Side-chain swaps in a nanobody against a bacterial peroxiredoxin

The target, a bacterial peroxiredoxin or one domain of it: MRKKKIIDGNKVSLQGIIVPADWDHKGNVVAYTLSTFDEKEYRIDPESENPSVVKFIGEKVFINGILIKKEHKSYLFVDTIWSF

The starting nanobody, numbered sequentially rather than by an antibody scheme: QVQLVESGGGLVQAGGSLRLSCAASGITDDVVMNAWYRQDPGKQRALVARIFNSWFIFYDDSVKGRFTISRDNAKNTVHLQMNSLKPEDTAVYYCNAFDKPKVRNYWGQGTQVTVSS

Folding the sequences together gives this model.
Amino acid sequence: MRKKKIIDGNKVSLQGIIVPADWDHKGNVVAYTLSTFDEKEYRIDPESENPSVVKFIGEKVFINGILIKKEHKSYLFVDTIWSF
Amino acid sequence: QVQLVESGGGLVQAGGSLRLSCAASGITDDVVMNAWYRQDPGKQRALVARIFNSWFIFYDDSVKGRFTISRDNAKNTVHLQMNSLKPEDTAVYYCNAFDKPKVRNYWGQGTQVTVSS
């Protein structure tokens, strides 16, 4: 049964490169960022970090998603991602 | 298996310049990203600059126009040229490397940068 998730935020279309952004004390990557070609950084929402986001690390990607606010930080919830 | 050693830190007066270097040794063939982070006492490390695949570069807004990251692939060395230094730039600076196939991150030991007014 697929769950419908209500995401309160602004829809965006962005292009850039996914890079690792944060690490635990053992060096394991715990967060990713979309670094856009227009010099913006969007932290990827962990709930949208499925295996497809990880396989696109270092690729030029186009992302449709939603910018959401959690606490005092903005995150990119990835809806669709593909390399070009 | 990657070892990173920073150098080039020290004491400098405001308005001055420093060039940090990060030498990598070990098996570095699959390192695709290098970065410089800074750490203030009691805080988490914060990104200063990142270079991906020797061409895709990001700078924190506080250092844009003053700092330049570069990579010398032949020497496995990453540099941070720090110009127009301010007392606010005082921190321990760490170099960072990311190995894509292993999804693994490596850190240097850190080098102190102190900018006096």

Every structure and outcome here comes from computation, not from an assay.

1. The variant with Arg50 to Asp in CDR2 and Val103 to Leu in CDR3 has far lower predicted affinity than its parent, the starting design. The binder's Arg50 lies against target Val19 and forms a salt bridge with Glu41, while its Val103 touches target Val29. Aspartate would bring a negative charge toward Glu41, a plausible penalty, but the variant cannot be placed reliably and neither swap is tested alone. The parent stays.

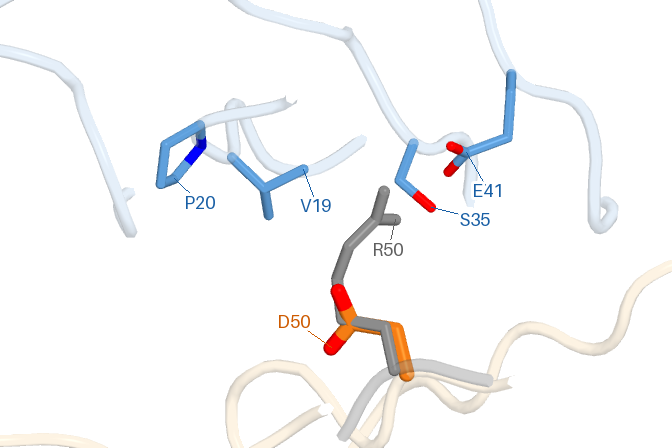
Arg50 to Asp, overlaid on the parent's pose, with the old side chain gray, the new one orange and target Val19, Pro20, Ser35 and Glu41 blue. These views use one predicted model apiece and draw its polar contacts as dashes; the text follows the consensus of the predictions, so the two can differ.

2. Versus the parent, Arg50 to Leu with Phe58 to Leu is predicted to bind far worse. Both original CDR2 residues meet target Glu41, the arginine through its charge and the phenylalanine through packing. Leucine offers neither a charge nor a broad ring, which may explain the loss, although the new contacts are uncertain. Both swaps are dropped.

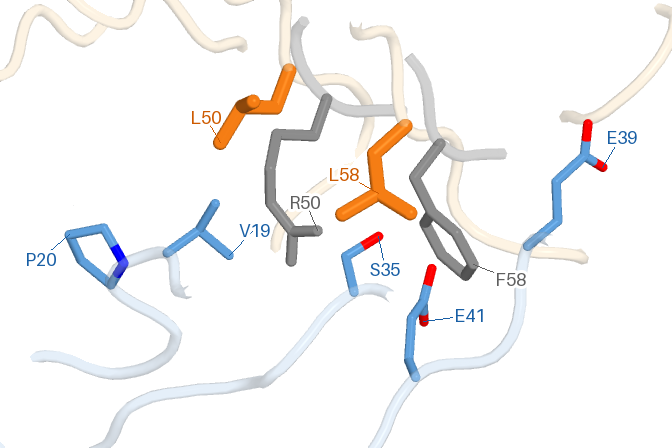
Arg50 to Leu and Phe58 to Leu, with target Val19, Glu39 and Glu41.

3. Arg50 to Phe and Phe58 to Asn, within the binding region, strongly disfavor binding in the prediction. A ring at binder position 50 could in principle cover target Val19, but it cannot replace the salt bridge to Glu41. No dependable arrangement of the complex emerges, and the parent stands.

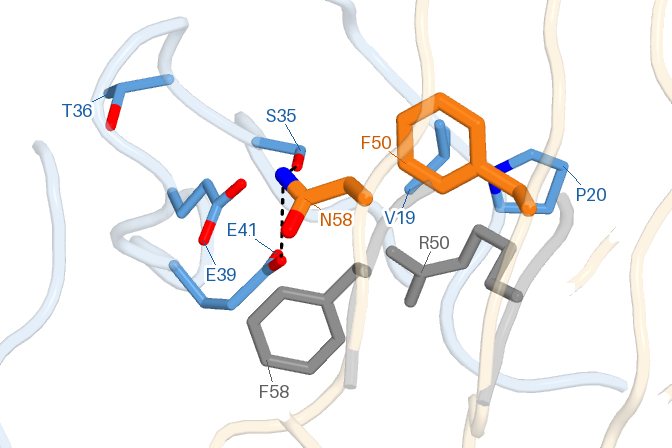
Arg50 to Phe and Phe58 to Asn, with target Val19, Ser35 and Glu41.

4. Arg50 to Ser with Phe58 to Tyr is expected to weaken the complex greatly. Tyrosine preserves the ring, whereas serine gives up the length and charge with which arginine reaches target Val19 and Glu41. Suspicion therefore falls mainly on position 50, though the modelled complex is too uncertain to confirm it. Neither swap is kept.

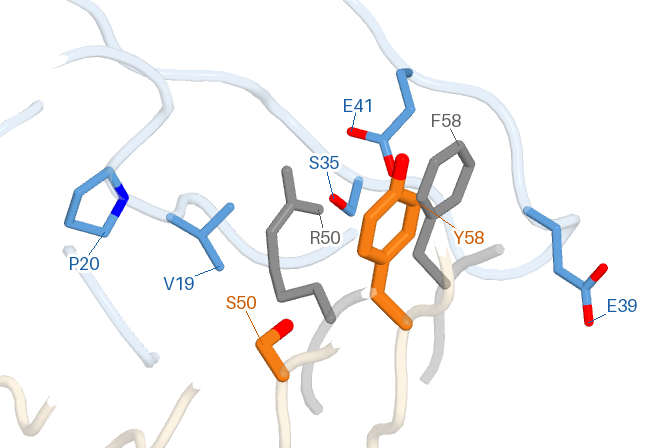
Arg50 to Ser and Phe58 to Tyr, with target Val19, Glu39 and Glu41.

5. With Val103 to Asn and Asn105 to Met in CDR3, the binder is now predicted to bind more readily. Its Asn103 still touches target Val29 and adds a backbone-to-backbone hydrogen bond with it. Met105 gives up a hydrogen bond to target Trp23 but nestles against Pro20, Trp23 and Val29, keeping the backbone link to Gly27. A flexible, nonpolar side chain seems well suited to that hydrophobic patch, though either swap could supply the gain. This variant becomes the parent.

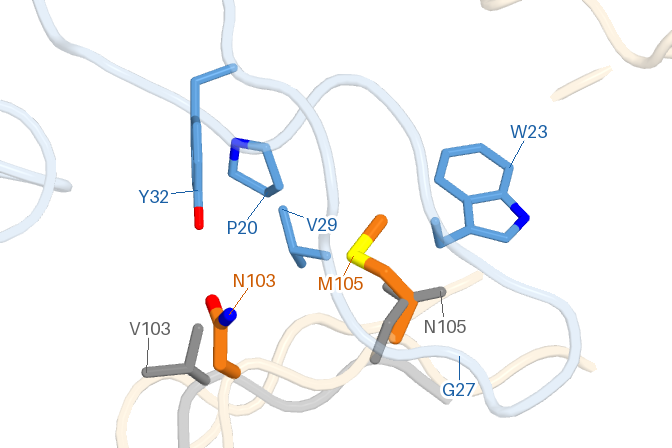
Val103 to Asn and Asn105 to Met, with target Pro20, Trp23, Gly27 and Val29.

6. The variant with Phe56 to Trp in CDR2 and Arg104 to His in CDR3 has lower predicted affinity than the parent. The larger ring still meets target Ile17 and Phe37 but exchanges Ser35 for Thr36. His104 stays against target Gly27 and adds a hydrogen bond to the Lys26 backbone, and binder Lys100 gains contact with target Ile57. These contacts do not explain the decline. The parent is retained.

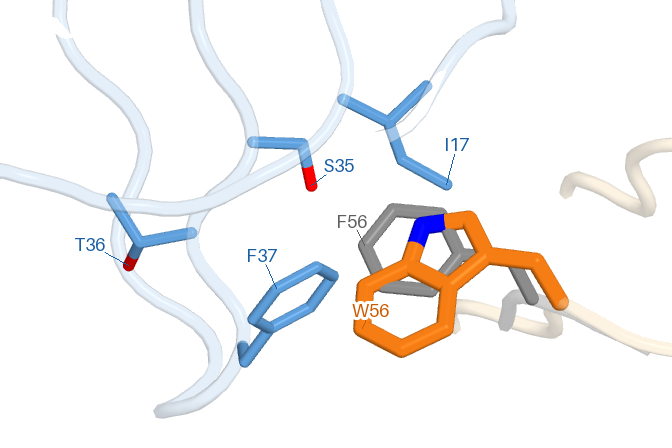
Phe56 to Trp, with target Ile17, Ser35, Thr36 and Phe37.

7. Versus the parent, Arg50 to Asn with Phe52 to Trp is computed to bind far worse. The binder's Phe52 rests on target Val19 and Gly58, sharing Val19 with binder Arg50. This step removes the charge facing target Glu41 and adds bulk nearby. Either could hurt, and the variant has no trustworthy placement from which to judge. Both swaps are discarded.

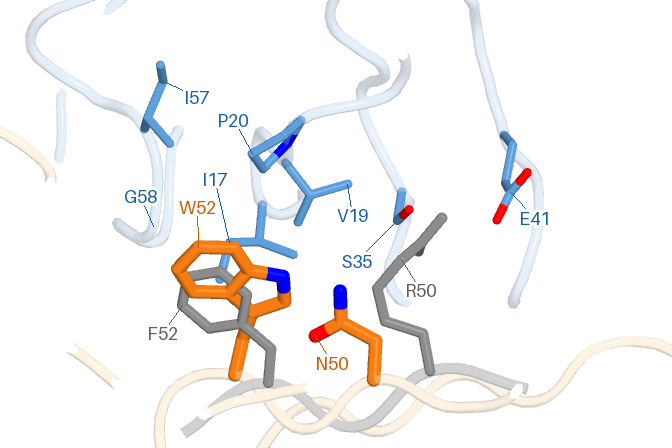
Arg50 to Asn and Phe52 to Trp, with target Val19, Glu41 and Gly58.

8. Arg50 to Glu and Trp55 to Val, both within CDR2, are predicted to disfavor binding strongly. The first reverses the charge opposite target Glu41, and the second removes a large ring from target Ile17 and Lys60. Repulsion and lost packing are reasonable inferences, but the new geometry is unresolved. The parent is unchanged.

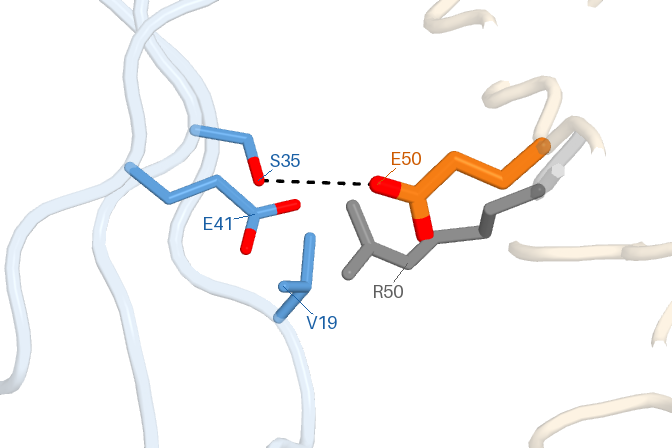
Arg50 to Glu, with target Val19, Ser35 and Glu41.

9. Phe52 to Thr with Phe58 to Lys is expected to strengthen the complex. Where the binder's Phe58 only leaned on target Glu41, Lys58 forms a salt bridge with it. Thr52 lets go of target Val19 and Gly58 and just grazes Ile17. Elsewhere, binder Trp55 leaves target Ile17 and Lys60, while binder Lys100 gains contacts with target Lys55 and Ile57. A second positive charge at the acidic patch may outweigh the lost aromatic packing, although the swaps are not separated. Both pass into the new parent.

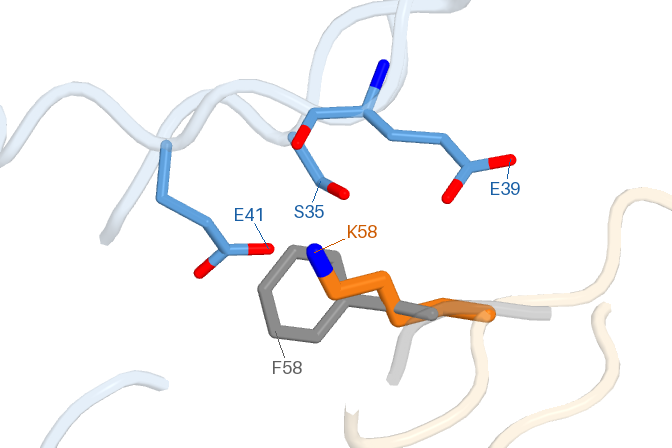
Phe58 to Lys, with target Ser35, Glu39 and Glu41.

10. The variant with Arg50 to Lys and Thr52 to Ile has lower modelled affinity than the parent. Lys50 keeps the bridge to target Glu41 and hydrogen-bonds to Ser35, but no longer covers Val19. Ile52 reaches target Ile17 and Val19. Neighboring CDR2 residues gain contacts, while binder Met33 and Lys100 lose some. Arginine's shape may matter as well as its charge, but the isoleucine could also be responsible. Neither swap is kept.

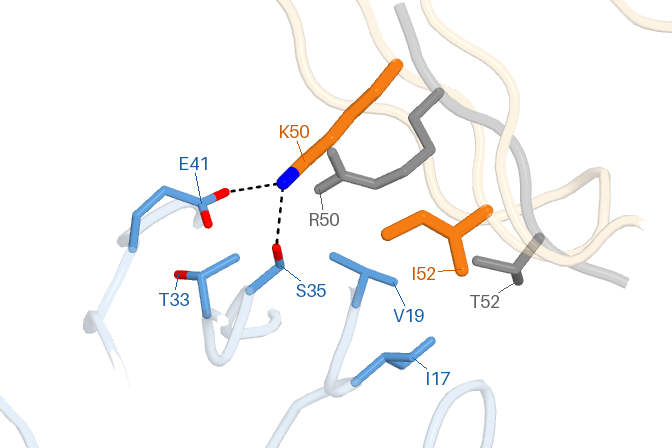
Arg50 to Lys and Thr52 to Ile, with target Ile17, Val19, Ser35 and Glu41.

11. Versus the parent, Phe98 to Ile with Asn103 to Leu is predicted to bind far worse. In the parent's CDR3, Phe98 spans target Pro20, Val29 and Ile57, and Asn103 hydrogen-bonds to target Tyr32 and the Val29 backbone. Ile98 no longer reaches Val29, and Leu103 trades those hydrogen bonds for contact with target Val54 and Ile57. Binder Lys100 and Arg104 also lose contacts, suggesting that the whole loop sits less securely. The parent stays.

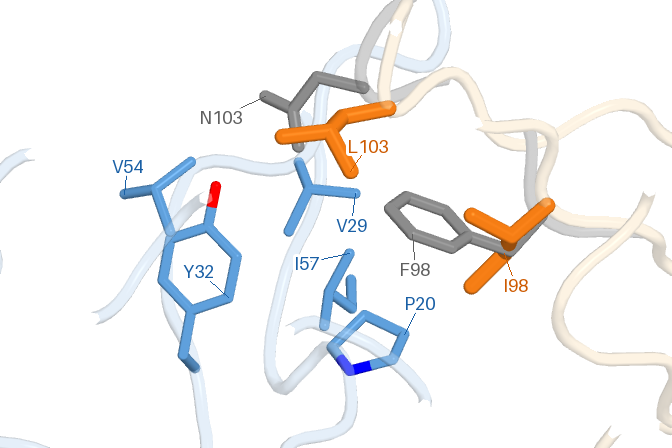
Phe98 to Ile and Asn103 to Leu, with target Pro20, Val29, Tyr32 and Ile57.

12. Asn103 to Val and Arg104 to Gln, within CDR3, strongly disfavor binding in the prediction. Val103 still touches target Val29 but makes none of asparagine's hydrogen bonds. Gln104 stays on target Gly27 and gains bonds to the Lys26 and Gly27 backbone. Since the visible losses are at position 103, the polar contacts of asparagine are the likelier missing ingredient. Both swaps are dropped.

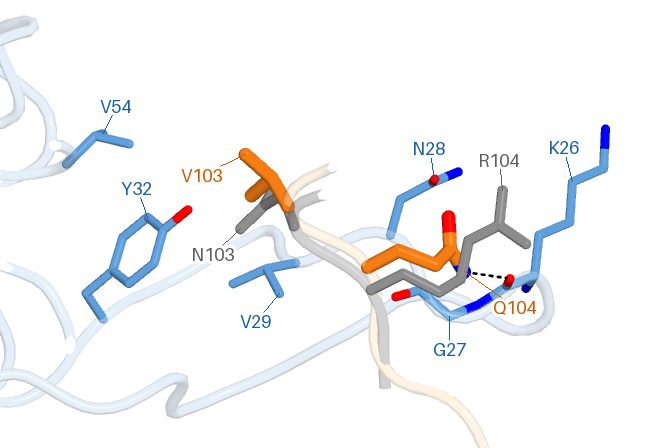
Asn103 to Val and Arg104 to Gln, with target Lys26, Gly27, Val29 and Tyr32.

13. Met33 to Tyr in CDR1 with Arg50 to Glu is expected to weaken the complex. Tyr33 covers target Val19 and Pro20 as methionine does, but Glu50 sets a negative charge beside target Glu41, and binder Asn103 loses part of its hold on target Val29. The drop is smaller than with Glu50 in step 8, perhaps because binder Lys58 now offsets the charge, though the accompanying swap differs too. The parent stands.

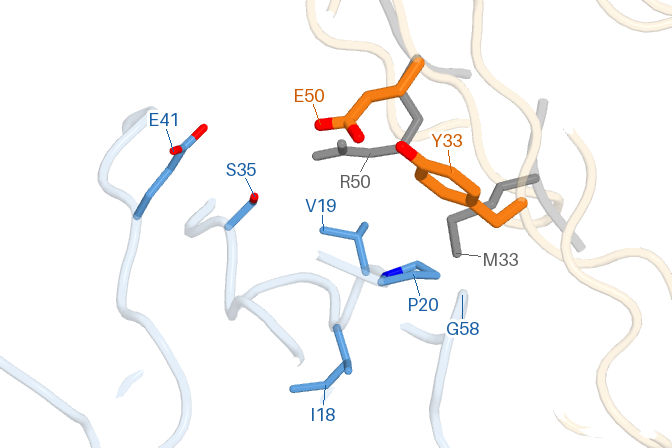
Met33 to Tyr and Arg50 to Glu, with target Val19, Pro20 and Glu41.

14. With Lys58 to Phe and Phe98 to Trp, the binder is predicted to bind far less readily. Phe58 touches target Glu41 without a salt bridge, and Trp98 leaves target Val29 for Gly58. The binder shifts on the target, and its framework Lys64 loses a bridge to target Glu39. Lost charge pairing and an oversized ring could both contribute. Neither swap is carried forward.

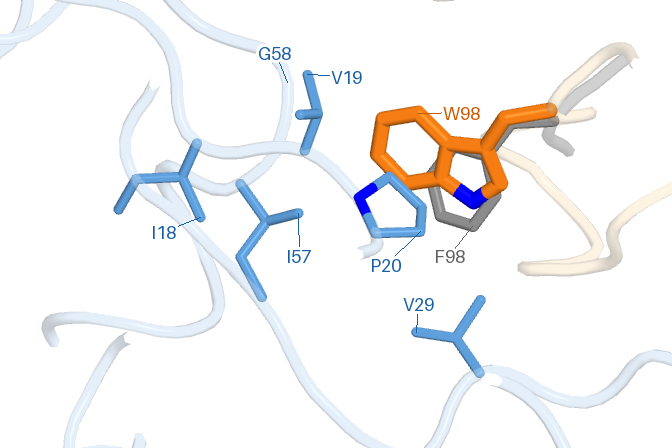
Phe98 to Trp, with target Pro20, Val29, Ile57 and Gly58.

15. The variant with Lys100 to Ile and Arg104 to Lys has higher predicted affinity than the parent. The binder's Lys100 touches target Lys55 and Ile57, hydrogen-bonds to their backbone and pairs with Glu59; Ile100 keeps only the packing against Ile57. Lys104 stays on target Gly27 and adds a bond to the Lys26 backbone. The contacts alone do not explain the gain, though isoleucine may be cheaper to bury than a flexible, charged lysine. This variant becomes the parent.

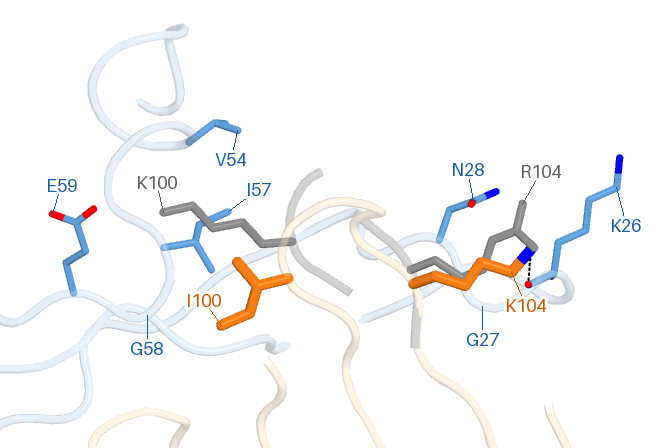
Lys100 to Ile and Arg104 to Lys, with target Lys26, Gly27, Ile57 and Glu59.

16. Versus the parent, Phe56 to Tyr with Phe98 to His is computed to bind far worse. Tyr56 loses target Phe37 and His98 loses target Ile57, so more polar rings appear poorly matched to these nonpolar partners. The salt bridge to target Glu41 also passes from binder Arg50 to Lys58, and binder Asp61 approaches the like charge of target Glu39. The parent is retained.

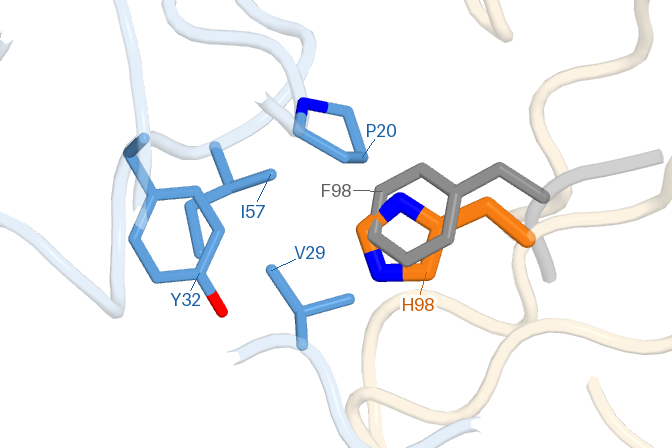
Phe98 to His, with target Pro20, Val29, Tyr32 and Ile57.

17. Asn103 to Ser and Lys104 to Phe, within CDR3, are predicted to disfavor binding. Ser103 preserves the backbone pairing with target Val29 and the bond to Tyr32, but loses the packing and the additional hydrogen bond at Val29. Phe104 lies across target Lys26, Gly27 and Asn28 without lysine's bond to the backbone. Serine may be too short to replace asparagine fully, although the ring could share the blame. Both swaps are dropped.

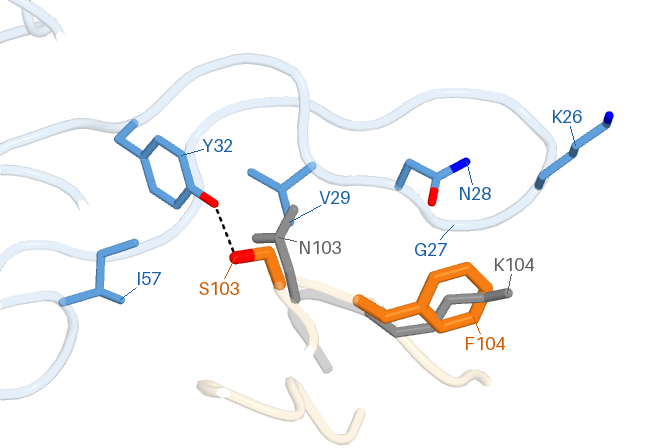
Asn103 to Ser and Lys104 to Phe, with target Lys26, Asn28, Val29 and Tyr32.

The best design is the parent formed in step 15, which is predicted to bind far better than the start. It carries Phe52 to Thr, Phe58 to Lys, Lys100 to Ile, Val103 to Asn, Arg104 to Lys and Asn105 to Met.

Its sequence: QVQLVESGGGLVQAGGSLRLSCAASGITDDVVMNAWYRQDPGKQRALVARITNSWFIKYDDSVKGRFTISRDNAKNTVHLQMNSLKPEDTAVYYCNAFDIPKNKMYWGQGTQVTVSS

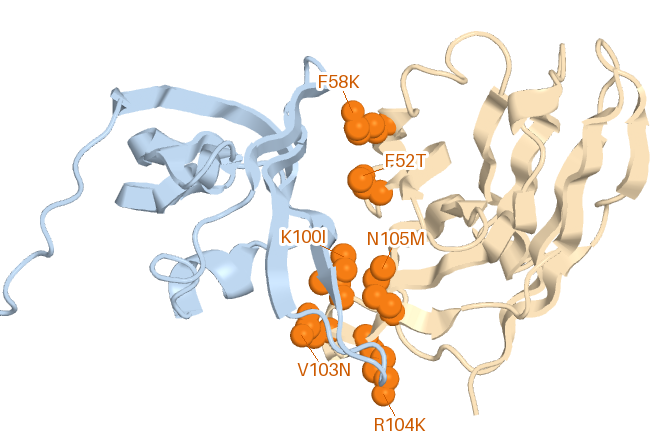
The final complex, with the target pale blue, the binder pale orange and the side chains that differ from the start as orange spheres.

The predictions favor a binder that meets target Glu39 and Glu41 with positive side chains. Binder Arg50 bridges to Glu41 while touching target Val19 and Ser35, binder Lys64 pairs with Glu39, and binder Lys58 contacts both acidic residues.

They also favor nonpolar side chains of fitting size on the hydrophobic surfaces: Phe56 on target Ile17 and Phe37, Phe98 across target Pro20, Val29 and Ile57, Ile100 on target Ile57, and Met105 with framework Tyr37 and Trp107 around target Trp23. Polar groups suit the places where CDR3 meets the target's backbone, with Asn103 bonding to target Val29 as well as Tyr32, and Lys104 to target Lys26. A small threonine suffices at binder position 52.

The predictions disfavor replacing the binder's Arg50, especially with a neutral or acidic residue, changing the size or polarity of Phe56 or Phe98, and giving up the hydrogen bonds of Asn103. Because every step pairs two swaps, each preference at a single position remains an inference.